Scientist: The target is a DNA-binding response regulator from Campylobacterota, possibly just one domain of it, and the starting design is a 79-residue minibinder.

Target sequence: MTNEKFLIVEDETIVALDIKKSIEKLGYFVVACATNYDEALKCVKENDPSIILMDINLKNSKSGIEAAIDIQKIKNIPIIYITAYSDEATIKKAVKTNPIAYLLKPFKREELKTTIYLALHKINSSIELFKNKDFIHLGLNYYYNMKDETLFYENLIIKLSTKERTLLNILVEAKGSIVSFNSLEYILWPDYPVSKGALRTLIYRLRAKLEYKLIETIPNVGCKINTTF

Starting binder: GLTPEEAAAEVERELRELEEPQPERVRRHREQVEFVLRQLGLSEEEVRELAQAAVSQLERIFELKRRDKERRLEDYRNQ

How does the binder sit?

Colleague: The structures and outcomes are all computational predictions, so the effects on binding are estimated rather than measured. Two binder helices lie against the target, whose contact residues are all numbered 85 or higher. On helix 1, Glu20 and Pro21 rest on target Tyr212, Arg28 forms a salt bridge with Glu211, and Val33, Val36, Leu37 and Leu40 cover target Tyr117, Leu118 and His121. Helix 2 runs past target Glu110, Glu111 and Leu104 toward Tyr85 and Glu88.

Scientist: The first round tries Glu17Leu + Gln57Asn + Leu64Trp. How does it compare with the start?

Colleague: It is far inferior by the score, so the start remains the reference, the best design so far. In that design, binder Gln57 hydrogen-bonds to target Glu111 and the Leu104 backbone, Leu64 lies against Tyr85 and Leu104, and Glu17 only grazes the target. The variant cannot be placed reliably. Asparagine may be too short for those bonds, or tryptophan too bulky, but the effects cannot be separated.

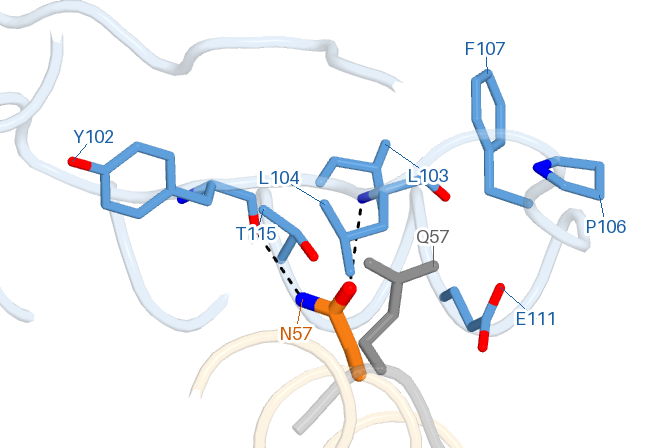
Binder Gln57Asn is shown with the old side chain gray, the new one orange, and target residues including Leu104 and Glu111 blue. Here and below, any dashes link polar atoms that lie close in one sampled model; the text counts only contacts that most of the models share.

Scientist: What about Glu14Gln + Glu20Ile + Val36Ile, all on helix 1?

Colleague: The score is about level, and the reference stays. Binder Ile36 covers target Leu118 and His121 as valine did, so its extra carbon finds no new partner. Ile20 only brushes Tyr204 and Tyr212, loosening the contact glutamate had with Tyr212, while Gln14 just reaches Glu88.

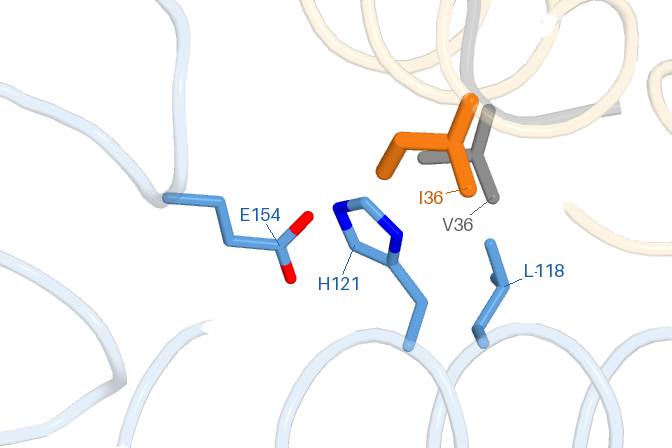
Binder Val36Ile is shown beside target Leu118, His121 and Glu154.

Scientist: How does Glu20Leu + Arg60Tyr + Lys69His fare?

Colleague: By the score, it is inferior to the reference. On helix 2, binder Arg60 paired with target Glu111 and hydrogen-bonded to the backbone of Lys105 and Pro106. Tyrosine lies along that loop and keeps the Lys105 bond, but loses the Pro106 bond and, being uncharged, the salt bridge. That is a plausible cost, although Leu20 also gives up target Tyr212. Position 69 skims Glu88 either way.

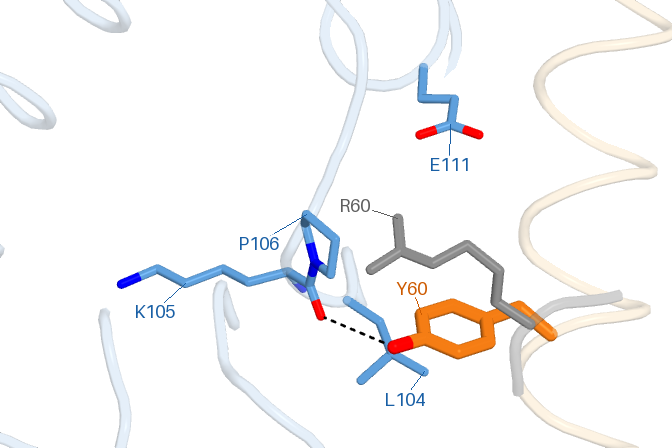
Binder Arg60Tyr is shown with target Leu104, Lys105, Pro106 and Glu111.

Scientist: And Leu18Gln + Leu42Tyr, in helix 1 and the connecting loop?

Colleague: That pair is far inferior by the score and is dropped. Both leucines made only glancing contact, Leu18 near target Tyr212 and Leu42 near Tyr117, and the variant has no dependable pose. The contacts don't explain so large a loss. Perhaps these leucines support the binder's own fold.

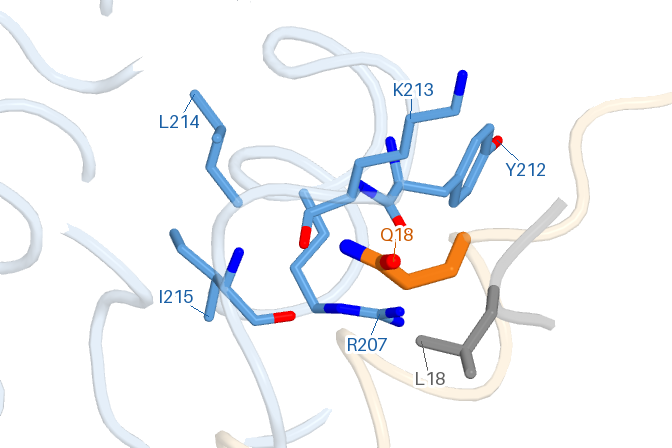
Binder Leu18Gln is overlaid on the earlier design's pose, near target Arg207 and Tyr212.

Scientist: What happens with Pro21Val + Leu40Glu on helix 1?

Colleague: This design is superior by the score and becomes the reference. Binder Val21 loses proline's contact with target Tyr212, while Glu40 leans on Tyr117 as leucine did. Elsewhere, binder Glu24 settles against Ala208 and Lys209, and Phe35 and Asp68 lose some packing. These mixed changes offer no clear explanation. Replacing proline might ease the helix backbone, and glutamate might suit a partly exposed site, but neither mutation appears alone.

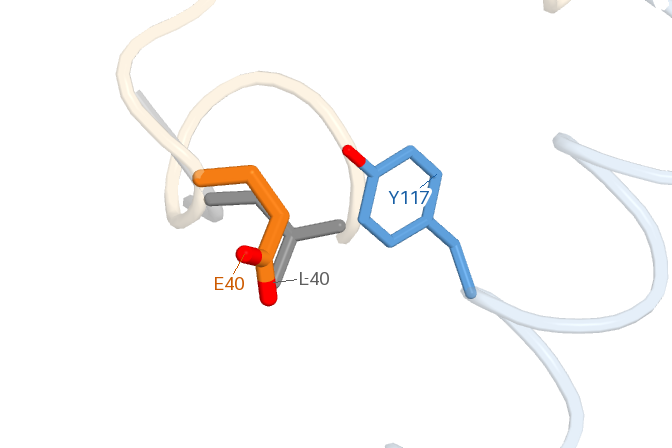
Binder Leu40Glu is shown next to target Tyr117.

Scientist: With those carried forward, what does Val33Ala + Lys65Ile do?

Colleague: It leaves the score essentially unchanged, so the reference holds. The smaller Ala33 still reaches target Leu118, whereas Ile65 on helix 2 only grazes Tyr85, where lysine had rested. Binder Glu17 gains a salt bridge to Arg207, and Glu20 and Gln32 gain hydrogen bonds, but Glu24 loses its packing. The gains and losses may cancel.

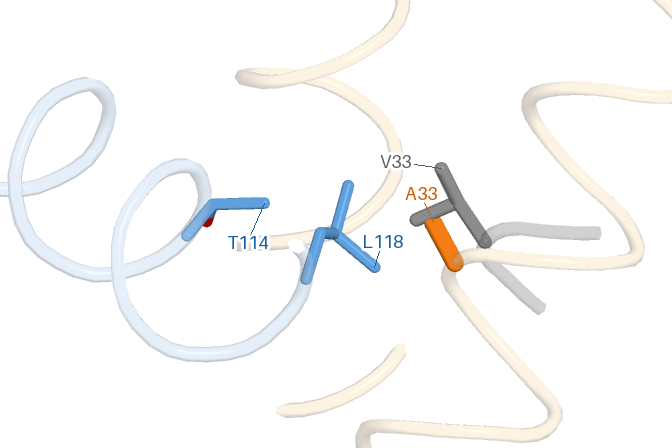
Binder Val33Ala is shown with target Thr114 and Leu118.

Scientist: How about Val21Thr + Arg25Met?

Colleague: The result is inferior by the score, and neither is kept. In the reference, binder Arg25 on helix 1 forms a salt bridge with target Glu211, which methionine hardly reaches. Position 21 has no lasting contact as either valine or threonine, and Glu24 again leaves the target. Losing the charge pair with little in its place may be the cost, though threonine could contribute.

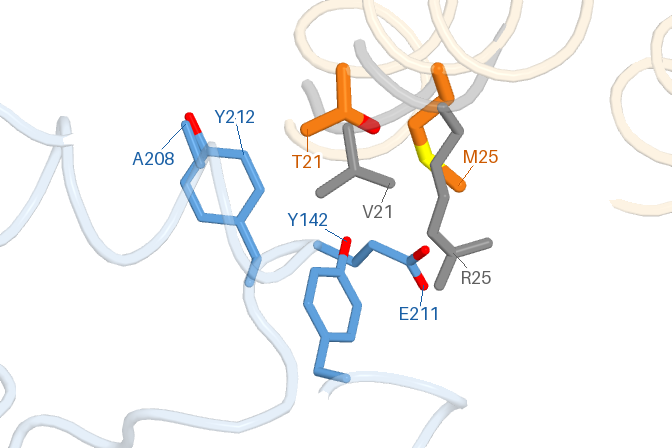
Binder Val21Thr + Arg25Met is shown with target Tyr142, Ala208, Glu211 and Tyr212.

Scientist: What comes of Arg25Leu + Val33Ala + Lys65Ile?

Colleague: It is superior by the score, and all three enter the reference. Since the latter two were neutral together, the comparison points to Arg25Leu, at least in their company. Leucine also gives up the salt bridge, but unlike methionine it nestles against target Glu211. Binder Val21 now meets Tyr212, and Glu20 hydrogen-bonds to Tyr204 and Tyr212, although Glu24 loses its packing. Ala33 stays on Leu118, and Ile65 remains marginal. Leucine may seat this stretch of helix 1 more snugly, since even a glutamate offers carbon atoms to lean on.

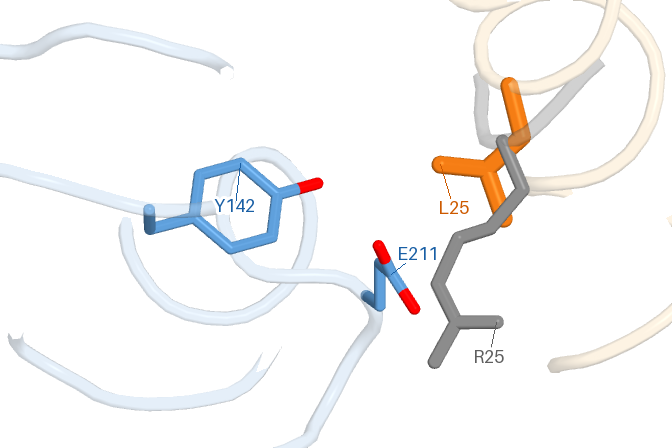
Binder Arg25Leu is shown beside target Tyr142 and Glu211.

Scientist: From that reference, how does Arg28Glu + Phe35Ile + Glu40Gln do?

Colleague: It is inferior by the score, by a wide margin. Binder Arg28 had been lying against target Tyr153 and Ile158 while hydrogen-bonding to Tyr142 and the Lys209 backbone. Glutamate, shorter and oppositely charged, keeps none of that. Ile35 loses the phenyl ring's contacts with His121 and Asn155, and Glu20 loses its tyrosine bonds. Gln40 still sits on Tyr117, so positions 28 and 35 are the likelier causes.

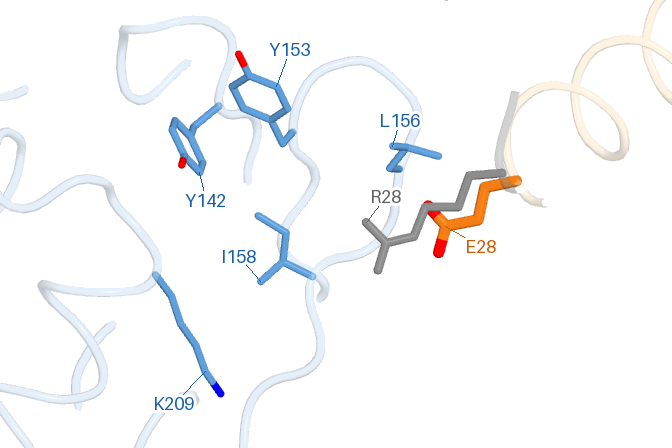
Binder Arg28Glu is shown among target Tyr142, Tyr153, Ile158 and Lys209.

Scientist: What about Gln39Ser + Glu40Gly, near the end of helix 1?

Colleague: This round comes out inferior by the score. Binder Ser39 loses a faint contact with target His121, and Gly40 has no side chain to lay on Tyr117. Glycine also tends to destabilize helices. On helix 2, Arg60 loses its salt bridge to Glu111 and Leu64 leaves Leu104, suggesting that the disturbance spreads.

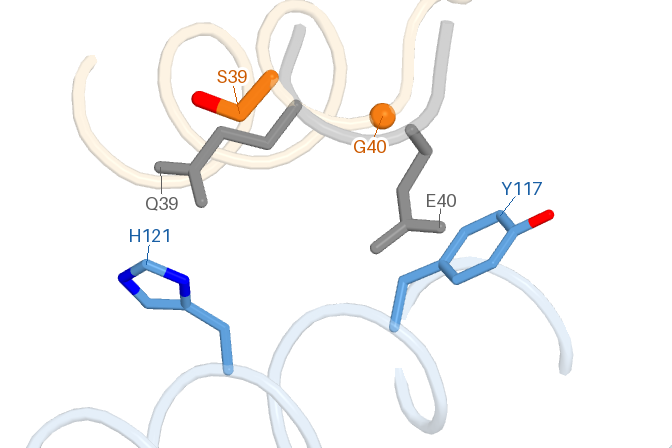
Binder Gln39Ser + Glu40Gly is shown with target Tyr117 and His121.

Scientist: And Val36Leu + Leu42Ile?

Colleague: The score puts it below the reference, so this pair is inferior too. Binder Leu36 still covers target Leu118 and His121 and adds a backbone hydrogen bond to His121, which Glu40 now bonds to as well. However, Gln32 loses its packing and hydrogen bonds with Asn155, and Ile42 in the loop drifts from Tyr117. The longer leucine may shift the helix, gaining locally at a neighbor's expense, but the loop mutation could also be responsible.

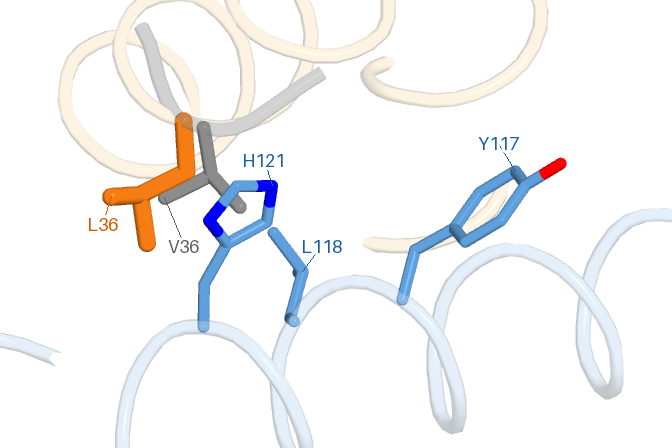
Binder Val36Leu is shown against target Tyr117, Leu118 and His121.

Scientist: On helix 2, what does Ala53Tyr + Asp68His give?

Colleague: A far inferior design by the score. Binder Ala53 sat against target Glu110 and Glu111, where a tyrosine ring may not fit. Asp68 hydrogen-bonded to the Glu88 backbone despite their like charges, so histidine might relieve repulsion yet disrupt that bond. With no trustworthy pose for the variant, both ideas remain guesses.

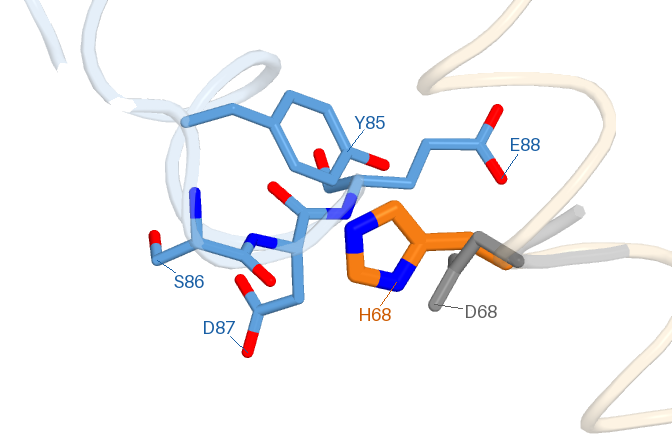
Binder Asp68His is overlaid on the earlier design's pose, beside target Tyr85, Asp87 and Glu88.

Scientist: How does Glu20Ala + His29Glu compare?

Colleague: By the score it is inferior. Binder Ala20 cannot accept hydrogen bonds from target Tyr204 and Tyr212 as the carboxylate did, and only brushes them. Position 29 stays at the fringe of Leu118 and Tyr153, although its new charge could matter. The lost bonds are a reasonable explanation, since the earlier neutral round containing Glu20Ile began from a design that lacked them.

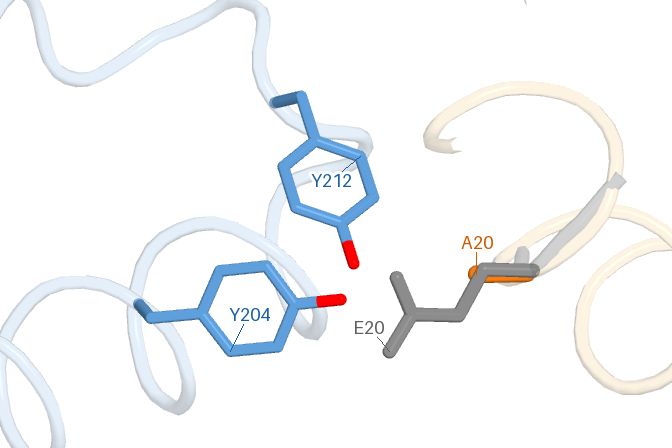
Binder Glu20Ala is shown with target Tyr204 and Tyr212.

Scientist: What is the result for Arg28Leu + Glu40Thr?

Colleague: The reference stays, as this variant is inferior by the score. Binder Leu28 keeps contact with target Tyr153 and meets Leu156, but a hydrocarbon side chain cannot replace arginine's hydrogen bonds. Binder Glu31 also slips off Leu156. Thr40 still rests on Tyr117, though threonine suits helices less well and may share the blame.

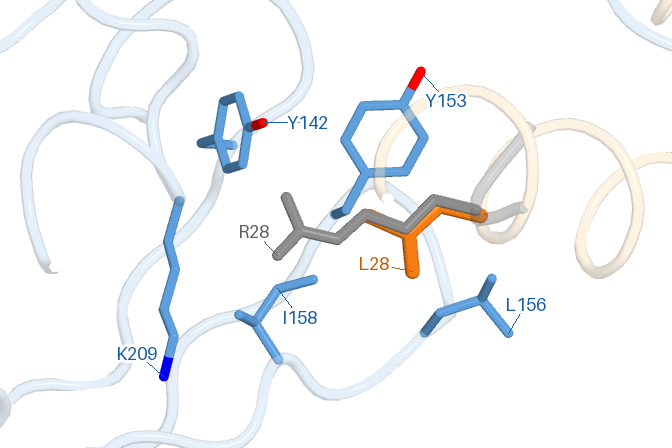
Binder Arg28Leu is shown near target Tyr142, Tyr153 and Leu156.

Scientist: And Arg28Met + Phe35Arg?

Colleague: That combination is far inferior by the score. Binder Met28 retains only a light touch on target Tyr142, and Arg35 lies on Leu156, away from phenylalanine's partners His121 and Asn155. Glu20 also loses its bond to Tyr212. Both rounds that change positions 28 and 35 together suffer large losses, which suggests the ring matters alongside the arginine, without proving it.

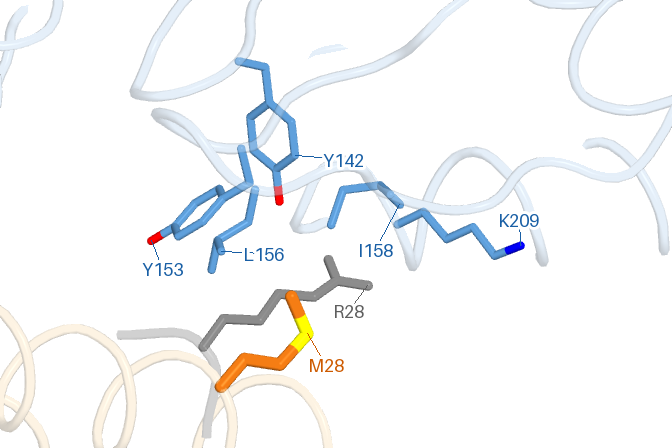
Binder Arg28Met is shown among target Tyr142, Tyr153, Ile158 and Lys209.

Scientist: Which design is best overall?

Colleague: The one carrying Pro21Val + Arg25Leu + Val33Ala + Leu40Glu + Lys65Ile. It is far superior to the start by the score, and its interface is predicted with confidence.

Final binder: GLTPEEAAAEVERELRELEEVQPELVRRHREQAEFVLRQEGLSEEEVRELAQAAVSQLERIFELIRRDKERRLEDYRNQ

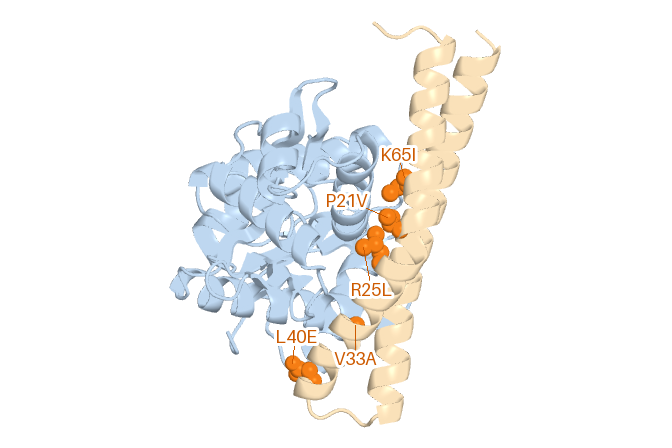
The whole final complex is shown with the target pale blue, the binder pale orange, and side chains that differ from the start as orange spheres.

Scientist: So what does this target want from a binder?

Colleague: On helix 1, the predictions favor a hydrogen-bond acceptor at position 20 for target Tyr204 and Tyr212, and leucine at 25 against Glu211. Arginine at 28 supplies both packing and hydrogen bonds, while Gln32 bonds to target Asn155. Around target Leu118 and His121, they favor compact side chains at 33 and 36 and phenylalanine at 35, with glutamate at 40 reaching Tyr117.

On helix 2, they favor keeping position 53 small, Gln57 and Arg60 bonded to target Glu111 and the backbone from Leu104 to Pro106, and Leu64 against Tyr85 and Leu104. In the final model, binder Lys69 and Arg72 also pair with target Glu88.

They disfavor large rings at 53 or 64, glycine at 40, removing the hydrogen-bonding groups at 20, 28 or 60, shortening Gln57, and replacing Leu18 or Leu42 merely because they make little target contact. Since the mutations come in groups, these preferences for single positions remain inferences.